Researcher: The target is UPF0260 protein YcgN from Gammaproteobacteria: MADTLMSDTPFWQRKTLDEMTDAEWESLCDGCGQCCLHKLMDEDTDEIYFTNVACRQLNIKTCQCRHYERRFEFEPDCIKLTRENLPDFEWLPMTCAYRLLAEGKPLPTWHPLLTGSKAAMHGERISVRHIAVKESEVRDWQDHILNKPSWAE

The starting minibinder is: NRLERARRILEELYEKYRDKYRGMHQKLYRELKRYAMRELGLSQEDAIEVLRKVFGIPEEYKAIFFSIQ

Folding the sequences together gives this model.
């Protein structure tokens, strides 16, 4: 009888995003690095294009921010994703846990919360490790536009 | 002149709201373009020209750069 308690259900299945602790909220990030790629917006049409150019603070090998806790000191335009502003970020990748859970969808099977590490996420080529370039390597931004980012599909 | 006055107003609005729209500067651009056309009476061409200067868009690009974390 007591063994049927909902405590066996993972927190992301039994809690709404608003009910999560800050630690639970932060643990939803798979570490893919896609949100740290620069975007371009066409000034006439407002169309948004993704690039493979990484923010200066992103370690492309690990796909982690070099200064995450103090990121706003290094990148003033960086954001903090919150429950309140989440709907404003239509550019979140289709694999992003924040987007998936907000849409009532399950986590991908490779997600670190399910597998215990980021290895499966990297192996599925979800992270930007395989495509990202440093800002210092950019000569012409148009050469770095991705044709159809996965979230647009 | 009219364009210079519009630029000063849009620069002030940009500075006032840039932190609220952090990571969402494409939304701020859209709002300021709408404001420039509806409230300041600029043509779309003039609004874009002024906003390129407000947002610091390089002359050779027709896009606004933004990054997110």
């Amino acid at each position: 009888m007591a063994d049927t308690l909902m405590s066996d259900t993972p927190f992301w299945q039994r809690k709404t995003l608003d009910e999560m602790t800050d630690a639970e909220w932060e643990s939803l990030c798979d570490g893919c690095g896609q949100c740290c790629l620069h975007k371009l917006m066409d000034e006439d049409t407002d169309e948004i294009y993704f690039t493979n150019v990484a923010c200066r603070q992103l370690n492309i090998k690990t796909c982690q921010c070099r200064h995450y806790e103090r990121r706003f000191e290094f990148e003033p335009d960086c954001i903090k994703l919150t429950r309140e502003n989440l709907p404003d970020f239509e550019w979140l990748p289709m694999t992003c846990a924040y987007r998936l859970l907000a849409e009532g969808k399950p986590l991908p099977t490779w997600h670190p919360l399910l597998t215990g590490s980021k290895a499966a996420m990297h192996g599925e080529r979800i992270s930007v490790r395989h495509i990202a370039v440093k800002e210092s390597e950019v000569r012409d931004w148009q050469d770095h536009i991705l044709n159809k980012p996965s979230w647009a599909e | 002149n009219r364009l210079e006055r519009a630029r000063r107003i849009l620069e002030e609005l940009y500075e006032k709201y840039r932190d609220k729209y952090r990571g969402m500067h494409q939304k701020l651009y859209r709002e300021l373009k709408r404001y420039a056309m509806r409230e300041l009476g600029l043509s779309q061409e003039d609004a874009i020209e002024v906003l390129r200067k407000v947002f610091g868009i390089p002359e050779e690009y027709k896009a606004i750069f933004f990054s997110i974390q």

Modeller: All structures and changes in binding here are computed predictions, unconfirmed by measurement.

Researcher: What does R52→L do in the binder's third helix?

Modeller: It is predicted to destabilize the complex, so R52 stays. Neither version has a reliable placement on the target, so contacts cannot explain why.

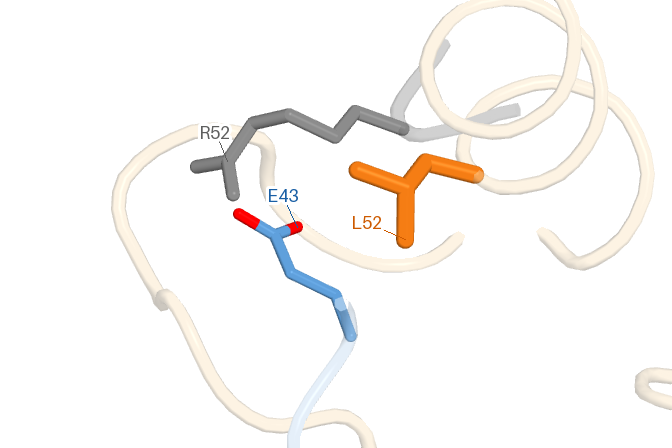
R52→L near target E43, with the old side chain gray, the new orange and target residues blue. Here and below, any dashes link polar atoms that lie close in one sampled model; some don't hold up in repeat predictions, and the text doesn't count them.

Researcher: What about the loop replacements R22→L + I68→Y?

Modeller: Predicted affinity decreases, and both are dropped. The binding arrangement remains uncertain, and neither replacement can be blamed individually.

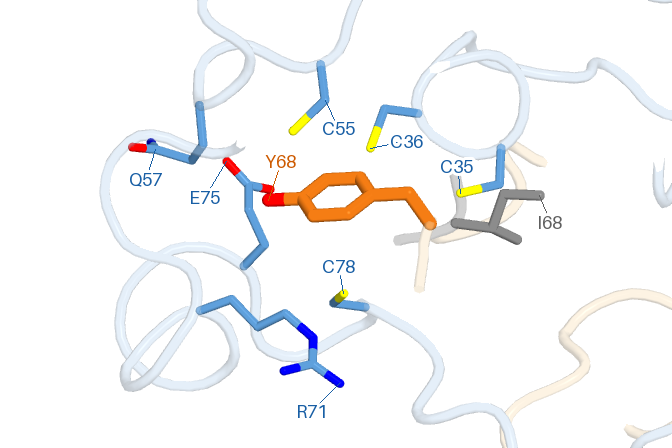
I68→Y with target residues including C36, E75 and C78.

Researcher: And I64→G, in the binder's strand?

Modeller: Predicted affinity is about the same, and I64 stays. With no dependable model of either complex, this says little about the side chain's role.

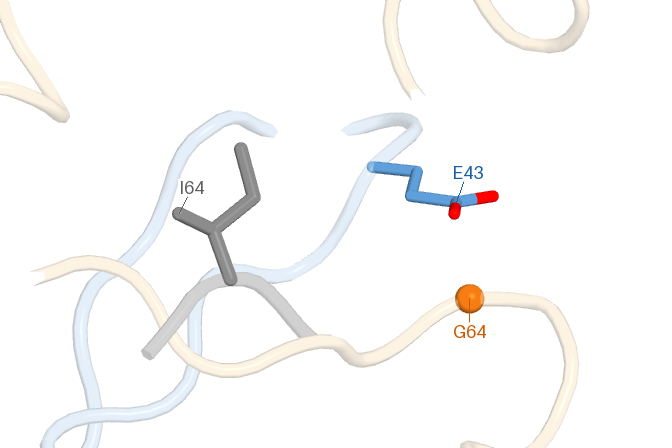
I64→G near target E43, with the old binder overlaid on the new pose.

Researcher: How does Q26→F fare in the second helix?

Modeller: It is predicted to stabilize the complex and gives the best design so far. The binder now takes a defined position, with F26 against target M41, I48 and W91. An aromatic ring probably suits this hydrophobic patch better than a polar amide.

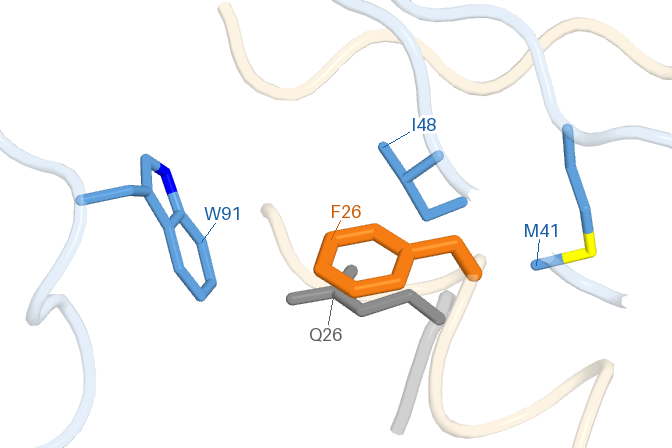
Q26→F with target M41, I48 and W91.

Researcher: On that design, what does H25→R + A63→G do?

Modeller: Predicted affinity increases, and both are kept. In the second helix, H25 hydrogen-bonds to target D77, whereas R25 forms a salt bridge with it, as binder R18 now does too. In the loop, A63 only grazes the target, while G63 makes a backbone hydrogen bond with target E43. Charge pairing and glycine's flexibility may both help, but this step does not separate them.

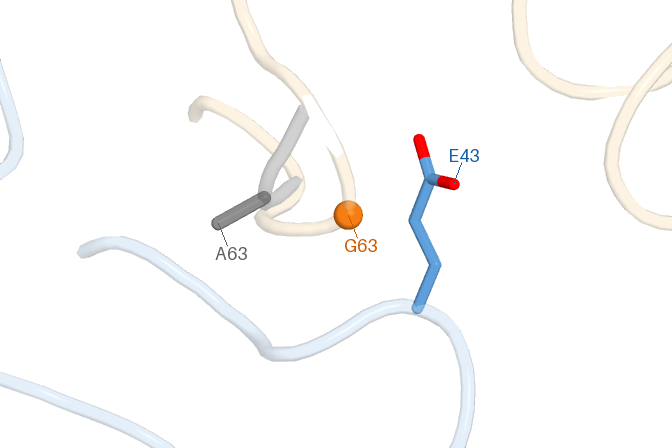
A63→G near target E43, with the old binder overlaid on the new pose.

Researcher: What follows from I68→K, near the binder's C terminus?

Modeller: The binder is predicted to bind more tightly, so K68 is carried forward. Isoleucine skims target H38, E75 and D77; lysine rests against H38, though near the like-charged target R56. Elsewhere, binder K27 meets target D88 and binder I48 meets target D44, while R18 loses its salt bridge. These mixed changes offer no clear cause.

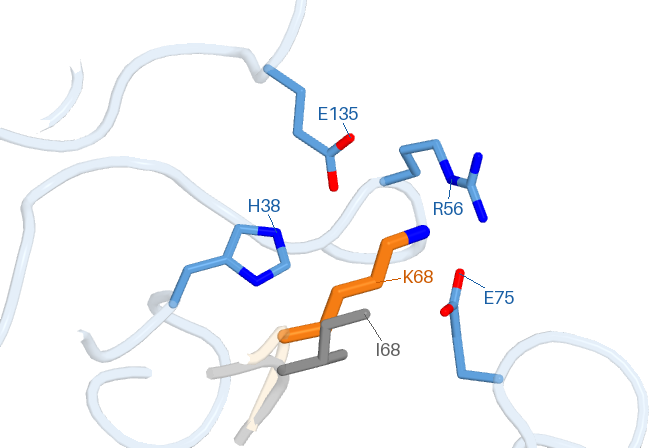
I68→K with target H38, R56, E75 and E135.

Researcher: And K33→S, in the second helix?

Modeller: Predicted affinity decreases sharply, so K33 stays. Lysine forms a salt bridge with target D46 and hydrogen-bonds to the backbone of target E43. With serine, the binder can no longer be placed reliably. A short, neutral side chain presumably lacks the reach and charge to hold this acidic loop.

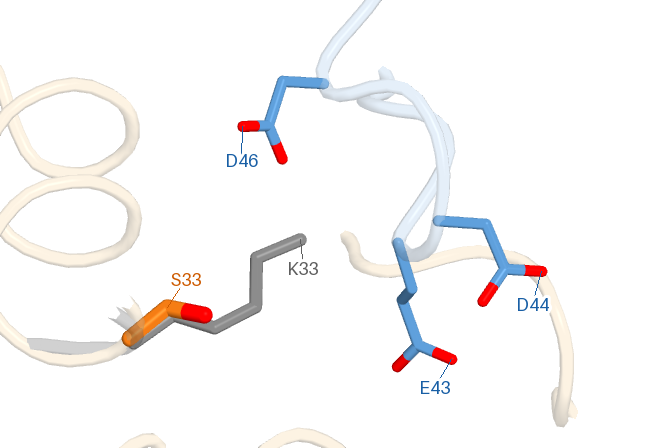
K33→S with target E43, D44 and D46, with the variant overlaid on the earlier pose.

Researcher: What happens with Y61→Q + F66→T?

Modeller: Together they are predicted to stabilize the complex, and both are retained. In the binder's loop, Y61 contacts target W141, while Q61 has no lasting partner at this step. In the strand, F66 lies against target H38, L40 and W141; T66 instead hydrogen-bonds to H38 and pairs backbones with target K39. Better strand pairing may outweigh the lost aromatic contacts, though neither replacement is tested alone.

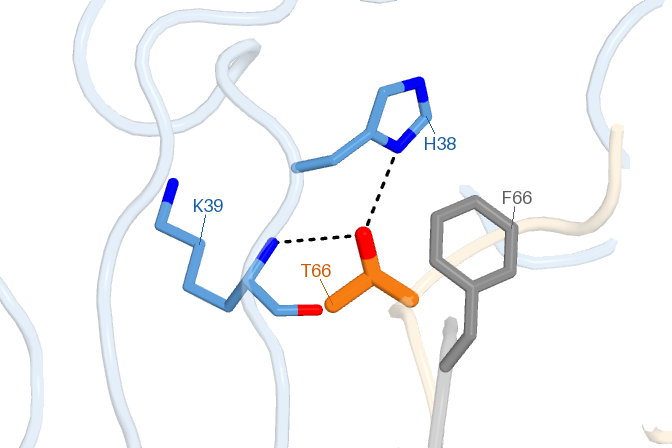
F66→T with target H38 and K39, with the old binder overlaid on the new pose.

Researcher: What does I64→F do in that strand?

Modeller: Predicted affinity increases, making this the best design so far. I64 touches target E43 and pairs backbones with target M41, whereas F64 settles against target L40 and W141. The larger ring plausibly covers more nonpolar surface, although the whole binder shifts and other contacts change too.

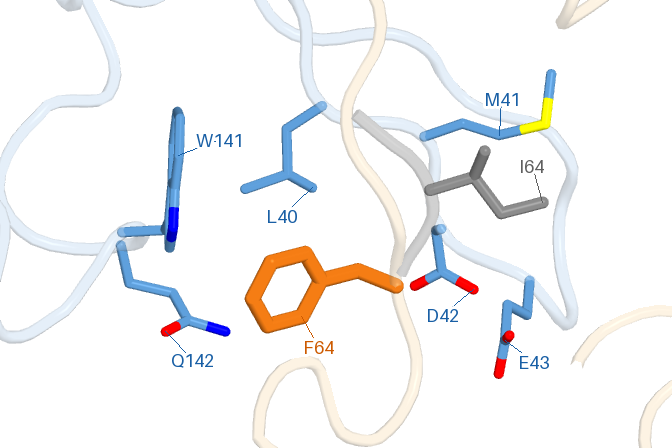
I64→F with target L40 to E43, W141 and Q142, with the old binder overlaid on the new pose.

Researcher: And F64→E at the same position?

Modeller: That variant is predicted to bind far more weakly, so F64 stays. Glutamate hydrogen-bonds to target Q142 but gives up the ring's contacts with L40 and W141, and binder K68 loses contacts too. A carboxylate probably fits poorly on this hydrophobic surface beside acidic target residues.

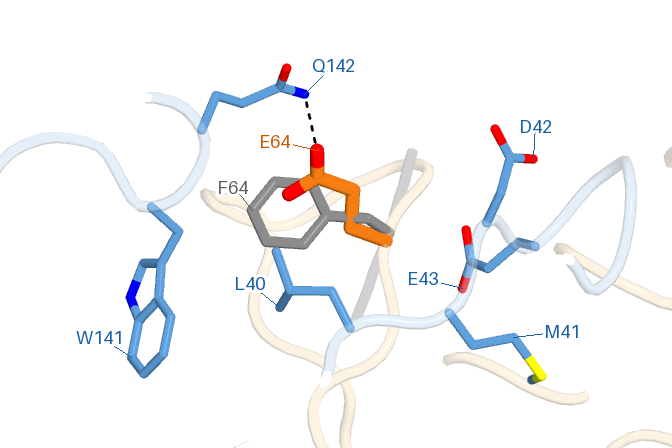
F64→E with target L40 to E43, W141 and Q142.

Researcher: How about I48→V, in the binder's third helix?

Modeller: It is predicted to destabilize the complex and is discarded. Isoleucine touches target E43 and D44, but valine reaches only E43. The shorter reach may explain the loss, despite new polar contacts elsewhere.

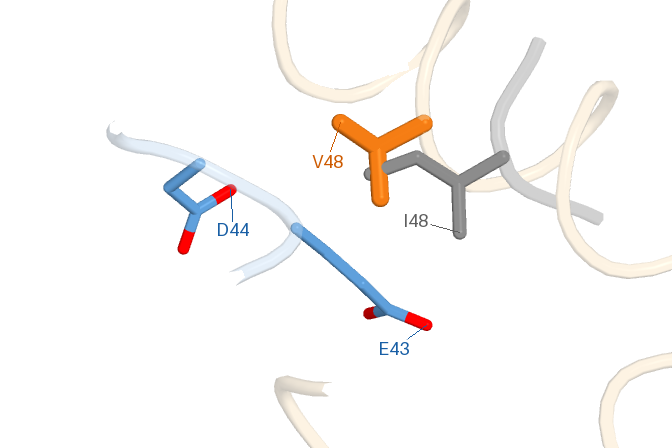
Binder I48→V with target E43 and D44.

Researcher: What does Y29→L do in the second helix?

Modeller: The design is predicted to bind more tightly, and L29 is kept. Both side chains lie against target M41, so that contact alone does not explain it. Binder G23 gains hydrogen bonding to target D77, and binder R30 to the backbone of target D46. Perhaps the smaller leucine lets the helix seat better.

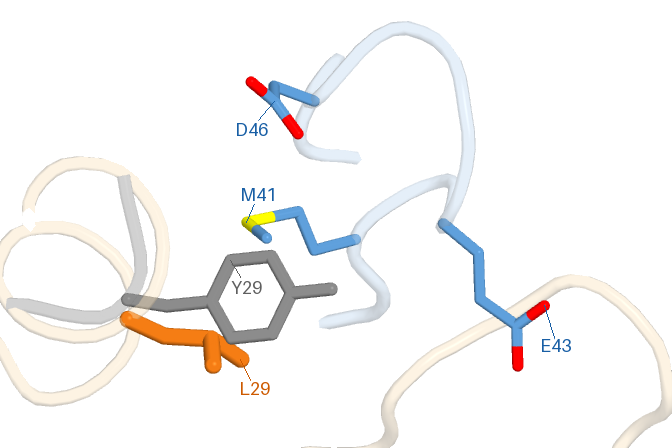
Y29→L with target M41, E43 and D46.

Researcher: And F26→K, one turn away?

Modeller: Predicted affinity decreases greatly, and F26 remains. Its ring sits among target K39, L40, M41 and I48, while the lysine variant has no dependable placement. As with the original glutamine, a polar side chain seems unable to anchor the binder here.

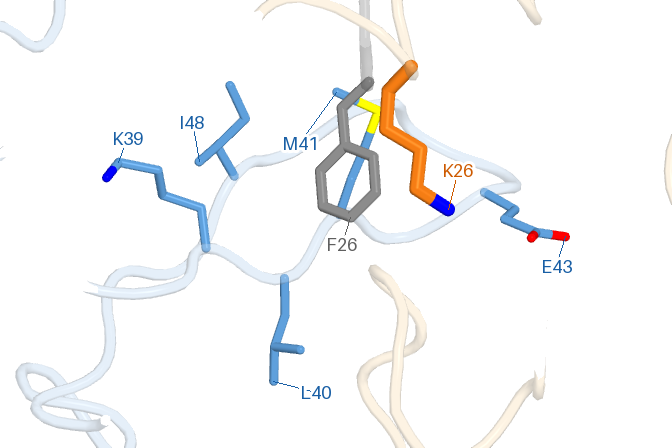
F26→K with target K39, L40, M41, E43 and I48.

Researcher: What comes of I48→K + F64→P in the binder?

Modeller: The pair is predicted to destabilize the complex severely, and neither is kept. K48 preserves the contact with target E43 and adds a salt bridge to target D44. However, F64's contacts, by now with target L40, D42, Y49 and Q142, give way to a glancing touch from proline, and the binder shifts. Proline generally suits strands poorly and may be responsible, but its effect is not isolated.

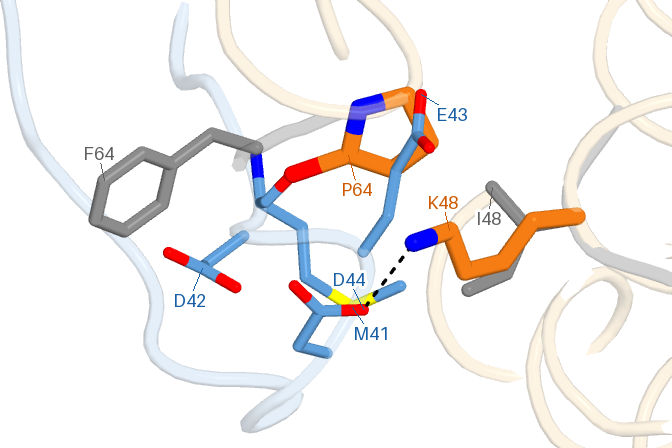
I48→K + F64→P with target M41 to D44, with the old binder overlaid on the new pose.

Researcher: What about Q44→S, in the third helix?

Modeller: Predicted affinity is essentially unchanged, so Q44 stays. Glutamine hydrogen-bonds to target D44, which serine scarcely reaches, suggesting that this bond contributes little.

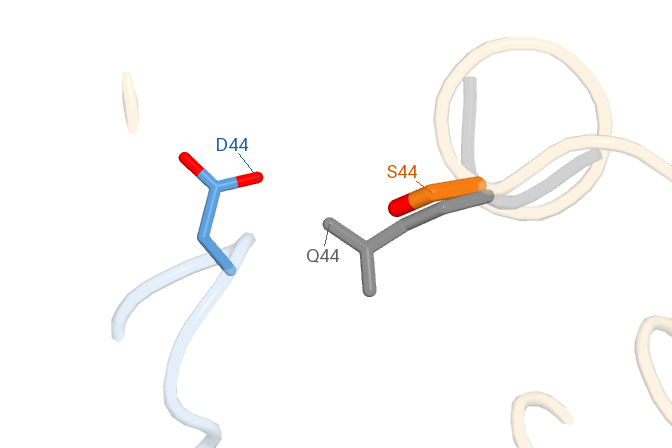
Binder Q44→S with target D44.

Researcher: And R52→K, further along that helix?

Modeller: It is predicted to bind about as tightly, and R52 is retained. Both side chains form a salt bridge with target E43. Positive charge may matter more than shape here, which would also fit the earlier result with leucine.

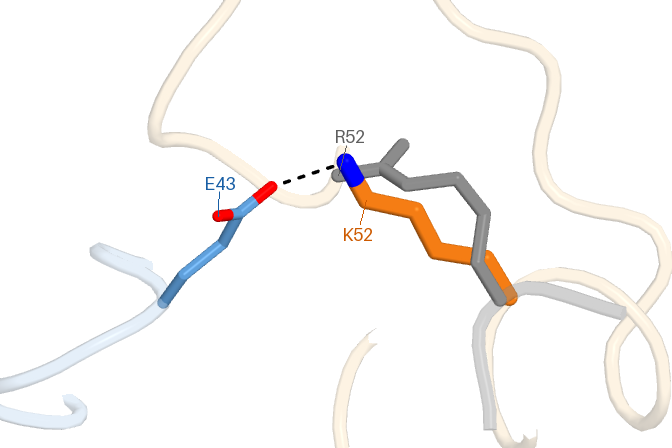
R52→K with target E43.

Researcher: Which design is best overall?

Modeller: The one carrying H25→R + Q26→F + Y29→L + Y61→Q + A63→G + I64→F + F66→T + I68→K. It is predicted to bind far more tightly than the start, with a confidently modelled interface.

Its sequence is: NRLERARRILEELYEKYRDKYRGMRFKLLRELKRYAMRELGLSQEDAIEVLRKVFGIPEEQKGFFTSKQ

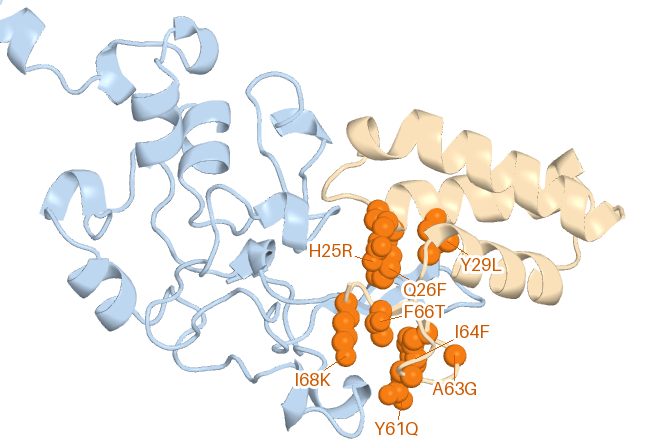
The final complex, with the target pale blue, the binder pale orange and side chains that differ from the start as orange spheres.

Researcher: What does this target want from a binder?

Modeller: The predictions favor aromatic anchors on and around the target's K39 to D42 strand. Binder F26 covers the patch around target M41 and I48, and binder F64 meets target L40, D42, Y49 and Q142. At binder position 29, leucine is preferred to tyrosine against target M41.

They also favor backbone pairing along that stretch: in the final model, binder G63, F65 and S67 pair with target E43, M41 and K39, respectively. Binder Q61, T66 and K68 all end up against target W141, so the contacts a replacement first makes need not persist.

Around this core, the models favor positive side chains facing the target's acidic loops: R25 at target D77, K33 at target D46, and arginine or lysine at binder position 52 facing target E43. Support for binder R25, G63, Q61 and T66 comes only from paired replacements. Binder position 48 does better with isoleucine than valine, while position 44 tolerates serine.

Above all, the predictions argue against putting lysine in place of F26, glutamate in place of F64 or serine in place of K33, and probably against proline in the binder's strand.